The target was a bacterial peptidyl-prolyl cis-trans isomerase.

Target sequence: MVVPTTPAPTSMEVADLIKGTGTVLKTGDKFTAQYVLADYASHNDLQSSWSQGGFSATLSTGNLIAGWVKGLPGMKVGGRRELIIPPSLAYGAAGQSGIPGNDTLVFIVDLLKIG

Starting antibody Fv, numbered sequentially along each chain: VH: QVQLVQSGAEVKKPGASVKVSCKASGYSFTRLILSWVRQAPGQGLEWMGVIRPGYTPRYAQKLQGRVTMTTDTSTSTAYMELRSLRSDDTAVYYCARQLLFGMDVWGQGTTVTVSS VL: DIQMTQSPSSLSASVGDRVTITCRASEDIQNLFSWYQQKPGKAPKLLIYATINLQTGVPSRFSGSGSGTDFTLTISSLQPEDFATYYCQQLKSPSTFGQGTKLEIK

Backbone model:
């Protein structure tokens, strides 16, 4: 995973690295994806879902960080999207186990399936 | 695959310190995020803290001031040191690989007994 | 710290029964939530991550549900090898475990 060397952005950045051709993901959908997560500041890959056969969830604020809920709609199945997510749309000042507070996150997300 | 192998059992007196090691093998140590979890006899799991190489560890509030977690990248080994031991620190101590959503690889555990 | 309360603390059930174990968080933890199985003398084993996702190698009779503060582990048809203690975990910082549920067969 390539993480930019510029200062961390203050707002979320979204880029399609591969455009999908299938069904369009909408807020509220159940979906399955693969992801790689890195820390923006250190450029270190923190984890991925690849070894666990994918990651399934409902695309809603009650289930996922705001950055995913705001950044993934419009993806098509088969697509790959990069999200650079500021802490305000991720885990905030509190962080989570293994992710320090105020951490900017980089996700590469492959949408595998809707439903 | 990541494999975590811990140091052997320890018997300590109250007031002493213990340092448990967790050697990682298989893959890149610098990318491992490791949590330490303990379990007193007959009790549940207690999260102690988390460390990744090059970063300041985070500790459970209950243990703040008594615990130090470190890494040695040259040996691919993580360490947990617990100081000022009390009898209620008697437990099995585990290291585990911390993922965003869970702990998928666990060490075999290290029994620490604190008795007078 | 976020407290995780499991219910029940213990239960007995027969082979073939449907079993549910619940876990309640003291505040919203989204889906930063996992279930573990632990057999006597062994390290815990991850069963379910991110609330609903079955870890590789875990039988399909196990399932997870919930979000926010209320989470459920279901075993659809209990087997003799499911005798164990089950723990939930929230993965915000700092992380905490539930107190455990001992599941006894029969």
């Amino acid at each position: 995973m390539v993480v930019p060397t510029t200062p961390a952005p203050t707002s979320m950045e979204v880029a399609d690295l591969i455009k999908g051709t299938g069904t369009v993901l909408k807020t509220g959908d159940k979906f399955t994806a693969q992801y790689v997560l890195a820390d923006y500041a250190s450029h270190n890959d923190l984890q991925s879902s690849w070894s666990q056969g994918g990651f399934s969830a409902t695309l809603s604020t009650g289930n996922l960080i705001a950055g995913w809920v705001k950044g993934l709609p419009g993806m098509k199945v088969g697509g790959r999207r990069e999200l650079i997510i500021p802490p305000s749309l991720a885990y905030g000042a509190a962080g989570q186990s293994g992710i320090p507070g105020n951490d900017t996150l980089v996700f590469i997300v492959d949408l595998l399936k809707i439903g | 695959q990541v494999q975590l192998v811990q140091s052997g059992a320890e018997v300590k007196k109250p007031g002493a310190s213990v340092k448990v090691s967790c050697k990682a093998s298989g893959y890149s140590f610098t990318r491992l995020i490791l949590s330490w979890v303990r379990q007193a006899p007959g009790q549940g799991l207690e999260w102690m803290g988390v460390i990744r190489p090059g970063y300041t560890p985070r500790y459970a509030q209950k243990l703040q001031g008594r615990v130090t977690m470190t890494t040695d990248t040259s040996t691919s080994t993580a360490y947990m040191e617990l100081r000022s031991l009390r009898s209620d620190d008697t437990a099995v101590y585990y290291c585990a690989r911390q993922l965003l959503f869970g702990m998928d690889v666990w060490g075999q555990g290290t029994t620490v007994t604190v008795s007078s | 710290d976020i407290q995780m309360t499991q219910s029940p603390s213990s239960l007995s059930a027969s082979v073939g029964d449907r079993v549910t174990i619940t876990c309640r968080a003291s505040e919203d933890i989204q889906n930063l939530f996992s279930w573990y199985q632990q057999k006597p003398g062994k390290a815990p084993k991850l069963l379910i991550y991110a609330t609903i996702n079955l870890q590789t190698g875990v039988p399909s009779r196990f399932s997870g549900s919930g979000s926010g503060t209320d989470f459920t582990l279901t075993i659809s048809s209990l087997q003799p090898e499911d005798f164990a203690t089950y723990y939930c975990q929230q993965l915000k910082s700092p992380s905490t475990f539930g107190q455990g549920t001992k599941l006894e067969i029969k």

All structures here were modelled, so every effect on binding is a prediction rather than a measurement.

## Candidate 1

With VH R52K + VL N53V, predicted affinity fell relative to the starting design. VH Arg52 had formed a salt bridge with target Asp39, while VL Asn53 lay against target Ser56 and hydrogen-bonded to its backbone. Valine cannot make that side-chain bond, but the candidate could not be placed reliably on the target, and neither mutation could be singled out.

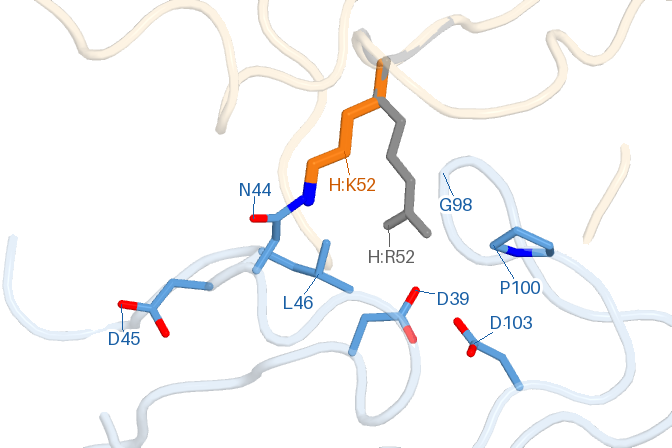
VH R52K overlaid on the earlier pose near target Asp39 and Leu46, with the old side chain gray, the new one orange and target residues blue. Throughout, dashed lines are the polar contacts of just the one model drawn; the discussion ignores those that don't recur across predictions.

## Candidate 2

Adopting VH M103L was predicted to weaken the hold on the target. Met103, in CDR-H3, had no consistent target contact, yet the binding mode became uncertain with leucine. Any effect was presumably indirect.

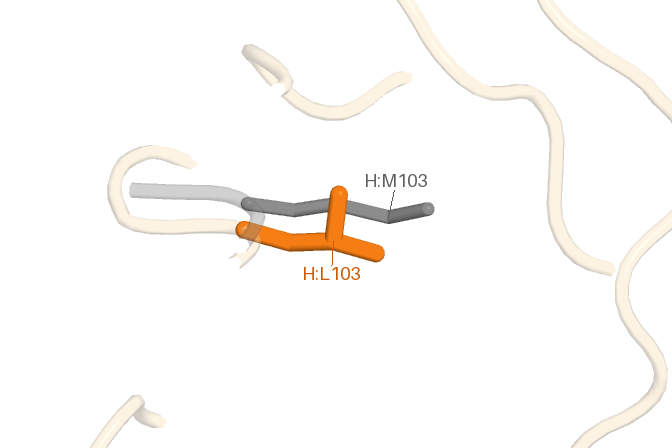
VH M103L, with no target residue near enough to be drawn.

## Candidate 3

The VH L100I mutation compromised predicted affinity. Leu100, in CDR-H3, had nestled among target Gln47, Tyr91, Gln96 and Ile99, with a backbone hydrogen bond to Gln47. Isoleucine is similarly hydrophobic, and no dependable model of the complex emerged to explain the loss.

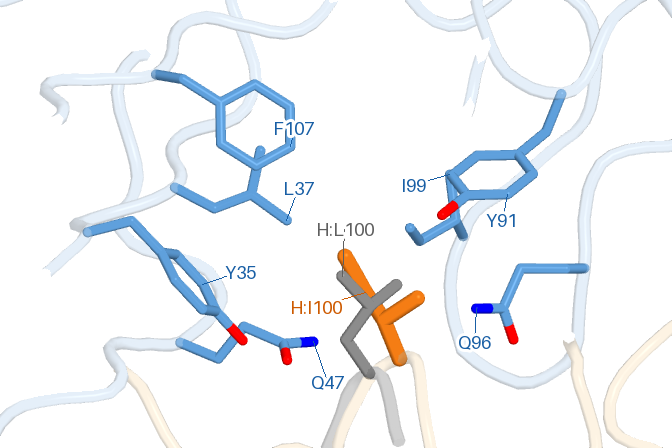
VH L100I among target Gln47, Tyr91, Gln96 and Ile99.

## Candidate 4

In the VH R31Y + VL S93A candidate, predicted recognition was poorer than in the best design so far. VH Arg31 had made a salt bridge with target Asp45, and VL Ser93 had rested on target Gln96. The pair removed a charge and a hydroxyl, but the placement was too uncertain to say which mattered.

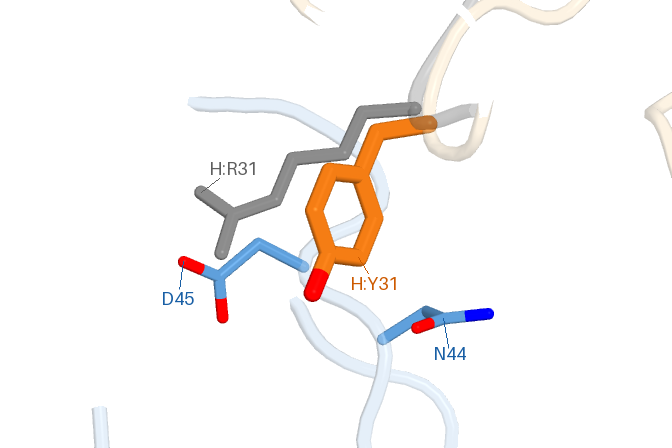
VH R31Y overlaid on the earlier pose beside target Asn44 and Asp45.

## Candidate 5

With VH S35L, computed affinity dropped. Ser35, in CDR-H1, had made no lasting contact with the target, and the candidate's position was unresolved. Leucine may have crowded neighbouring antibody residues.

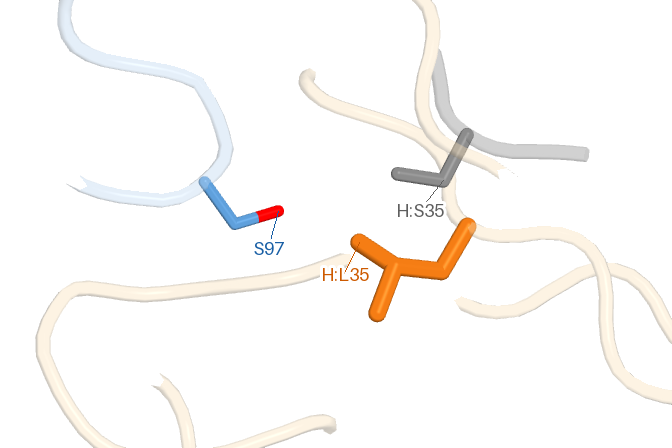
VH S35L near target Ser97.

## Candidate 6

Under VH Q98T, the target was expected to be held more weakly. Gln98, in CDR-H3, had pressed against target Ser97 and hydrogen-bonded to it. Threonine has less reach, though the model was too uncertain to show what became of that bond.

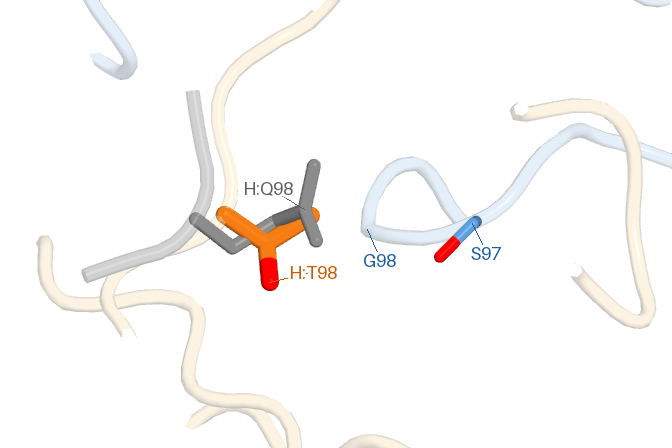
VH Q98T beside target Ser97 and Gly98.

## Candidate 7

The VL N53K mutation reduced predicted affinity, and no trustworthy binding mode was found. Asn53, in CDR-L2, had bonded to the backbone of target Ser56. Its short amide may have suited that strand better than a long, charged lysine.

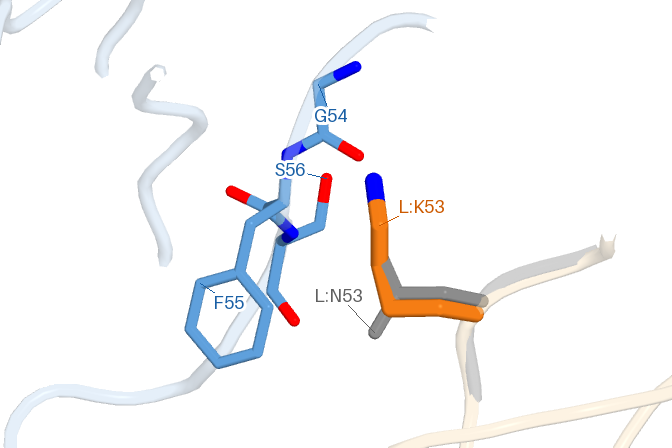
VL N53K overlaid on the earlier pose by target Gly54, Phe55 and Ser56.

## Candidate 8

In the VH I33V + VH V50G candidate, modelled recognition was poorer than in the best design so far. Ile33 had contacted target Leu46 and Gly98, while Val50 only grazed target Ser97. Both side chains shrank, and glycine could have loosened CDR-H2, but the unresolved complex left the cause open.

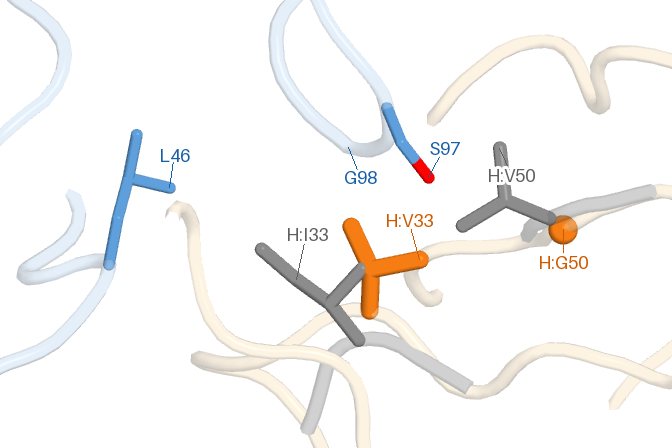
VH I33V + VH V50G overlaid on the earlier pose near target Leu46, Ser97 and Gly98.

## Candidate 9

With VL S93T, predicted affinity declined. Ser93, in CDR-L3, had sat against target Gln96. Threonine's extra methyl may have fitted poorly there, although the candidate could not be positioned with confidence. The starting design remained the best so far.

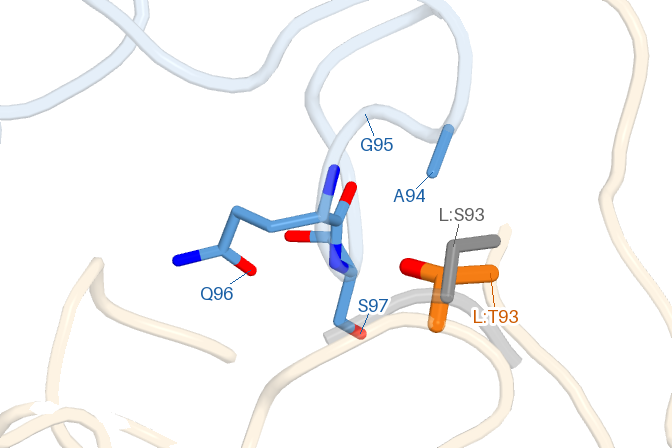
VL S93T beside target Gln96 and Ser97.

## Candidate 10

Adopting VL Q30A was predicted to tighten the hold on the target greatly, and the mutation was kept. Gln30, in CDR-L1, had hydrogen-bonded to the backbone of target Leu64, whereas alanine only brushed target Gly62 and Asn63. The salt bridge from VH Arg31 to target Asp45 also disappeared. These losses did not explain the gain; perhaps the smaller residue let the antibody settle better.

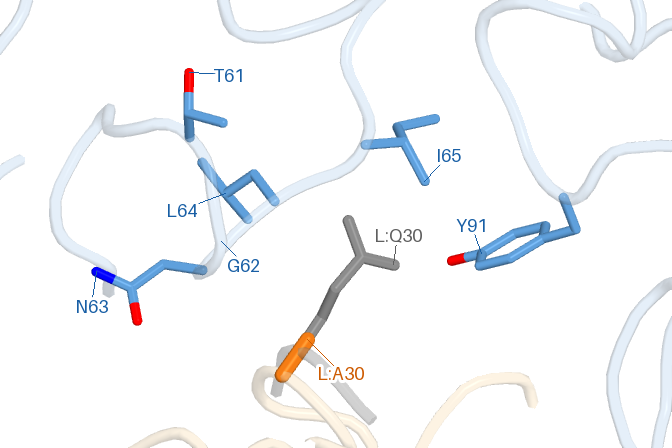
VL Q30A near target Gly62, Asn63 and Leu64.

## Candidate 11

The VL I52V mutation severely compromised predicted affinity. Ile52, in CDR-L2, had packed against target Ser56, which valine scarcely reached. One carbon's worth of extra contact with this strand appeared to matter greatly.

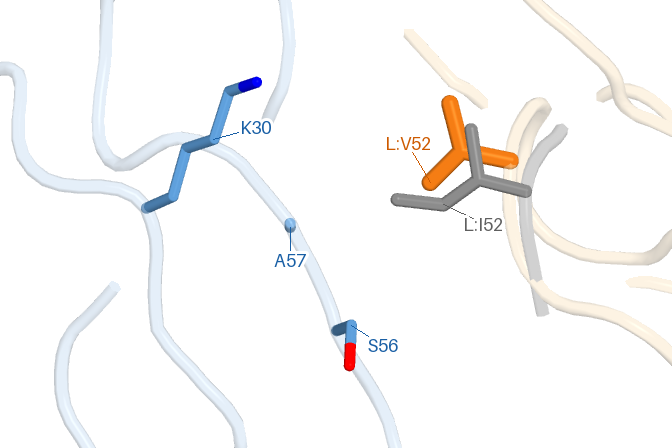
VL I52V beside target Ser56 and Ala57.

## Candidate 12

In the VH L100I candidate, now built on VL Q30A, predicted recognition improved over the best design so far, and the mutation was carried forward. Leucine had contacted target Tyr91, Gln96, Ile99 and Phe107. Isoleucine instead met target Leu37, Gln47 and Ile99, keeping the backbone hydrogen bonds to Gln47 and Gln96. VL Thr56 also gained a backbone bond to target Gln52. Since the same mutation had fared worse in candidate 3, its branched shape apparently helped only once VL position 30 had changed.

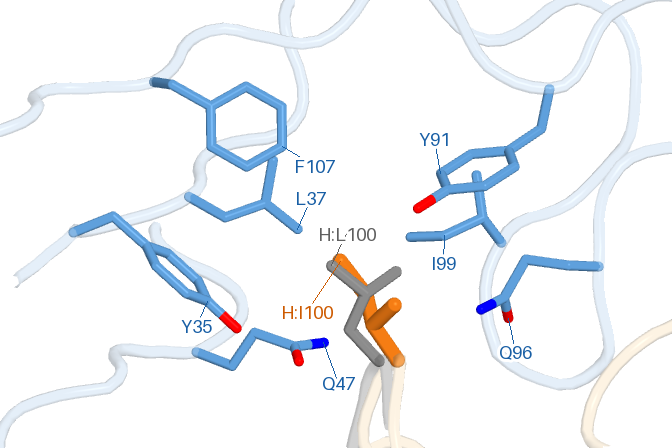
VH L100I among target Leu37, Gln47, Gln96 and Ile99.

## Candidate 13

With VL S93G, computed affinity fell. Serine's contact with target Gln96 gave way to a backbone hydrogen bond with target Ser97. VH Arg58 left Ser97 for the backbone of target Ala94, and VL Gln55 lost its packing against target Gln52. Glycine's flexibility may have unsettled this arrangement.

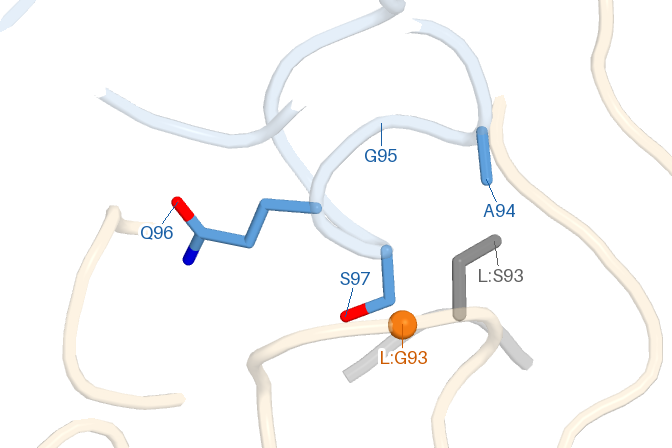
VL S93G near target Ala94, Gln96 and Ser97.

## Candidate 14

Under VH I33V + VL N31I, the target was expected to be held more tightly, and both mutations were kept. VL Asn31 had hydrogen-bonded to the backbone of target Asn63; isoleucine instead packed against target Phe55 and Asn63. VH Val33 barely reached target Gly98, which isoleucine had contacted. VH Arg52 lost a salt bridge to target Asp103, and VH Arg58 its packing on target Ser97. Covering the aromatic Phe55 plausibly helped, but neither mutation was tested alone.

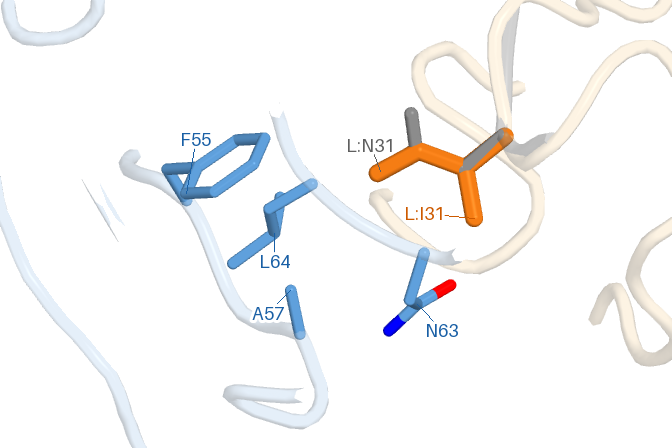
VL N31I beside target Phe55 and Asn63.

## Candidate 15

The VH Q98T + VL A30M pair left predicted affinity about unchanged and was not adopted. VH Thr98 still touched target Ser97 but lacked glutamine's hydrogen bond, while VL Met30 added target Gly62 to alanine's contact with Asn63. Elsewhere, VH Arg58 and VL Lys92 lost bonds to Ser97, and packing increased at target Tyr35, Gln96 and Gly98. Gains and losses may have cancelled.

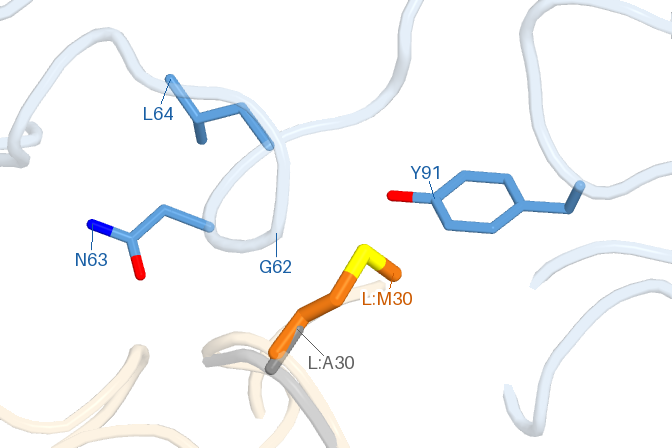
VL A30M near target Gly62 and Asn63.

## Candidate 16

In the VH L99Y + VH I100E candidate, predicted recognition was far poorer than in the best design so far, with no credible placement on the target. Leu99 had lain against target Gln47 and Gln52, and Ile100 against target Leu37, Gln47, Gln96 and Ile99. Burying a charge among partly hydrophobic neighbours was probably costly, though tyrosine's bulk could also have contributed.

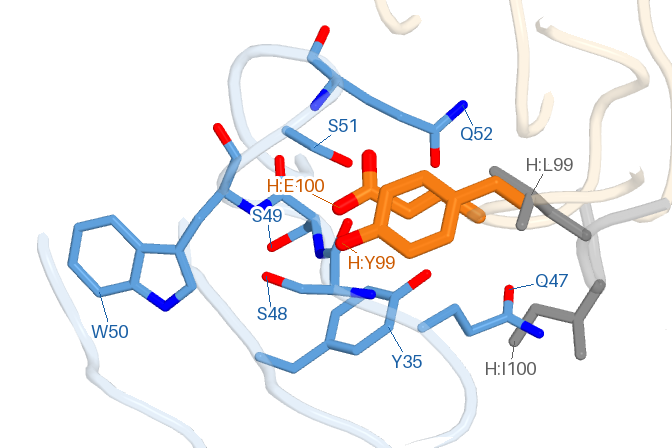
VH L99Y + VH I100E overlaid on the earlier pose near target Tyr35, Gln47 and Gln52.

## Candidate 17

With VL A30M alone, predicted affinity stayed roughly where it was, so alanine remained. Methionine again reached target Gly62 as well as Asn63, while VL Thr56 lost its backbone bond to target Gln52. Small size was therefore probably not the whole reason for alanine's earlier gain. The match with candidate 15 also suggested that VH Q98T cost little in this background.

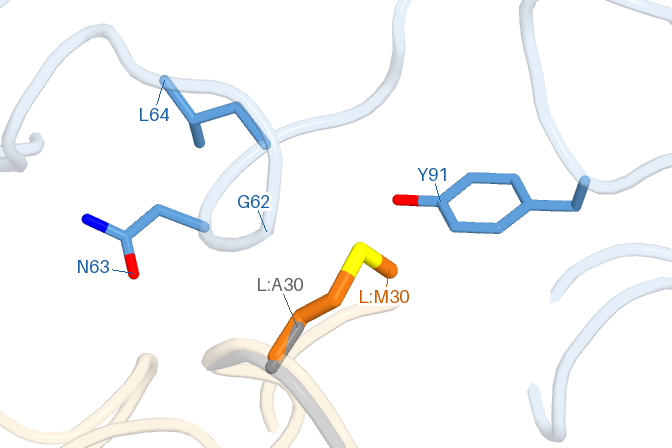
VL A30M beside target Gly62, Asn63 and Leu64.

## Candidate 18

Adopting VL L32Y was predicted to loosen the hold on the target. Leu32, in CDR-L1, had packed against target Tyr91. Tyrosine added a hydrogen bond there and a contact with target Gln96, and VH Val33 moved against target Gly98. However, VH Arg58, Gln98 and Ile100 lost hydrogen bonds to target Gln96 or Ser97, suggesting that the larger ring disturbed that loop.

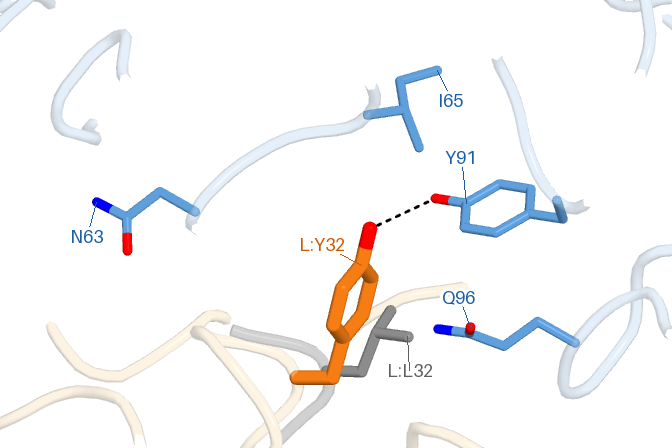
VL L32Y beside target Tyr91 and Gln96.

## The resulting design

The best design overall was candidate 14, carrying VH I33V + VH L100I + VL Q30A + VL N31I. Its interface was confidently modelled, and it was predicted to bind far better than the start.

Final sequence: VH: QVQLVQSGAEVKKPGASVKVSCKASGYSFTRLVLSWVRQAPGQGLEWMGVIRPGYTPRYAQKLQGRVTMTTDTSTSTAYMELRSLRSDDTAVYYCARQLIFGMDVWGQGTTVTVSS VL: DIQMTQSPSSLSASVGDRVTITCRASEDIAILFSWYQQKPGKAPKLLIYATINLQTGVPSRFSGSGSGTDFTLTISSLQPEDFATYYCQQLKSPSTFGQGTKLEIK

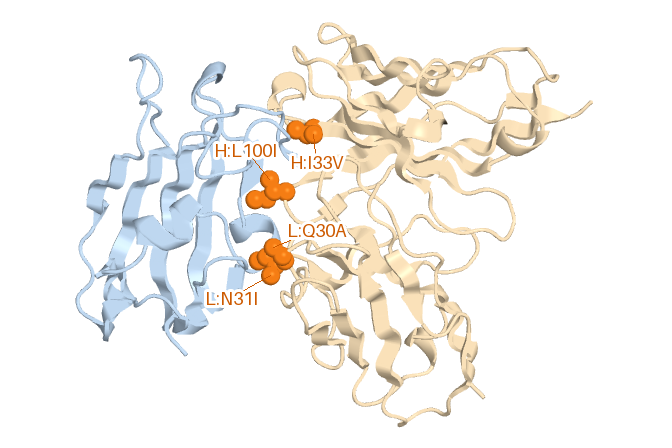
The final complex, with the target pale blue, the antibody pale orange and side chains differing from the start as orange spheres.

## What the target wanted

The predictions favored a hydrophobic centre, with isoleucine at VH 100 against target Leu37 and Ile99 once VL Gln30 was replaced, flanked by VH Leu99 and Phe101. Target Phe55 was covered by VH Phe101 and VL Ile31 and Ala50. Target Ser56 favored the full length of VL Ile52 and the amide of VL Asn53. VL 30 did best with nonpolar alanine or methionine, VL 32 with leucine, and VL 93 with serine.

Polar contacts completed the modelled interface: VH Arg52 and Tyr55 with target Asp39, VL Tyr49, Gln55 and Thr56 with target Gln52, and CDR-H3, CDR-L3 and VH Arg58 with target Gln96 and Ser97.

The predictions argued against shortening VL Ile52, enlarging VL Leu32, combining bulk and charge at VH 99 and 100, and placing leucine at VH 35 or 103, even though the original residues there made no steady target contact.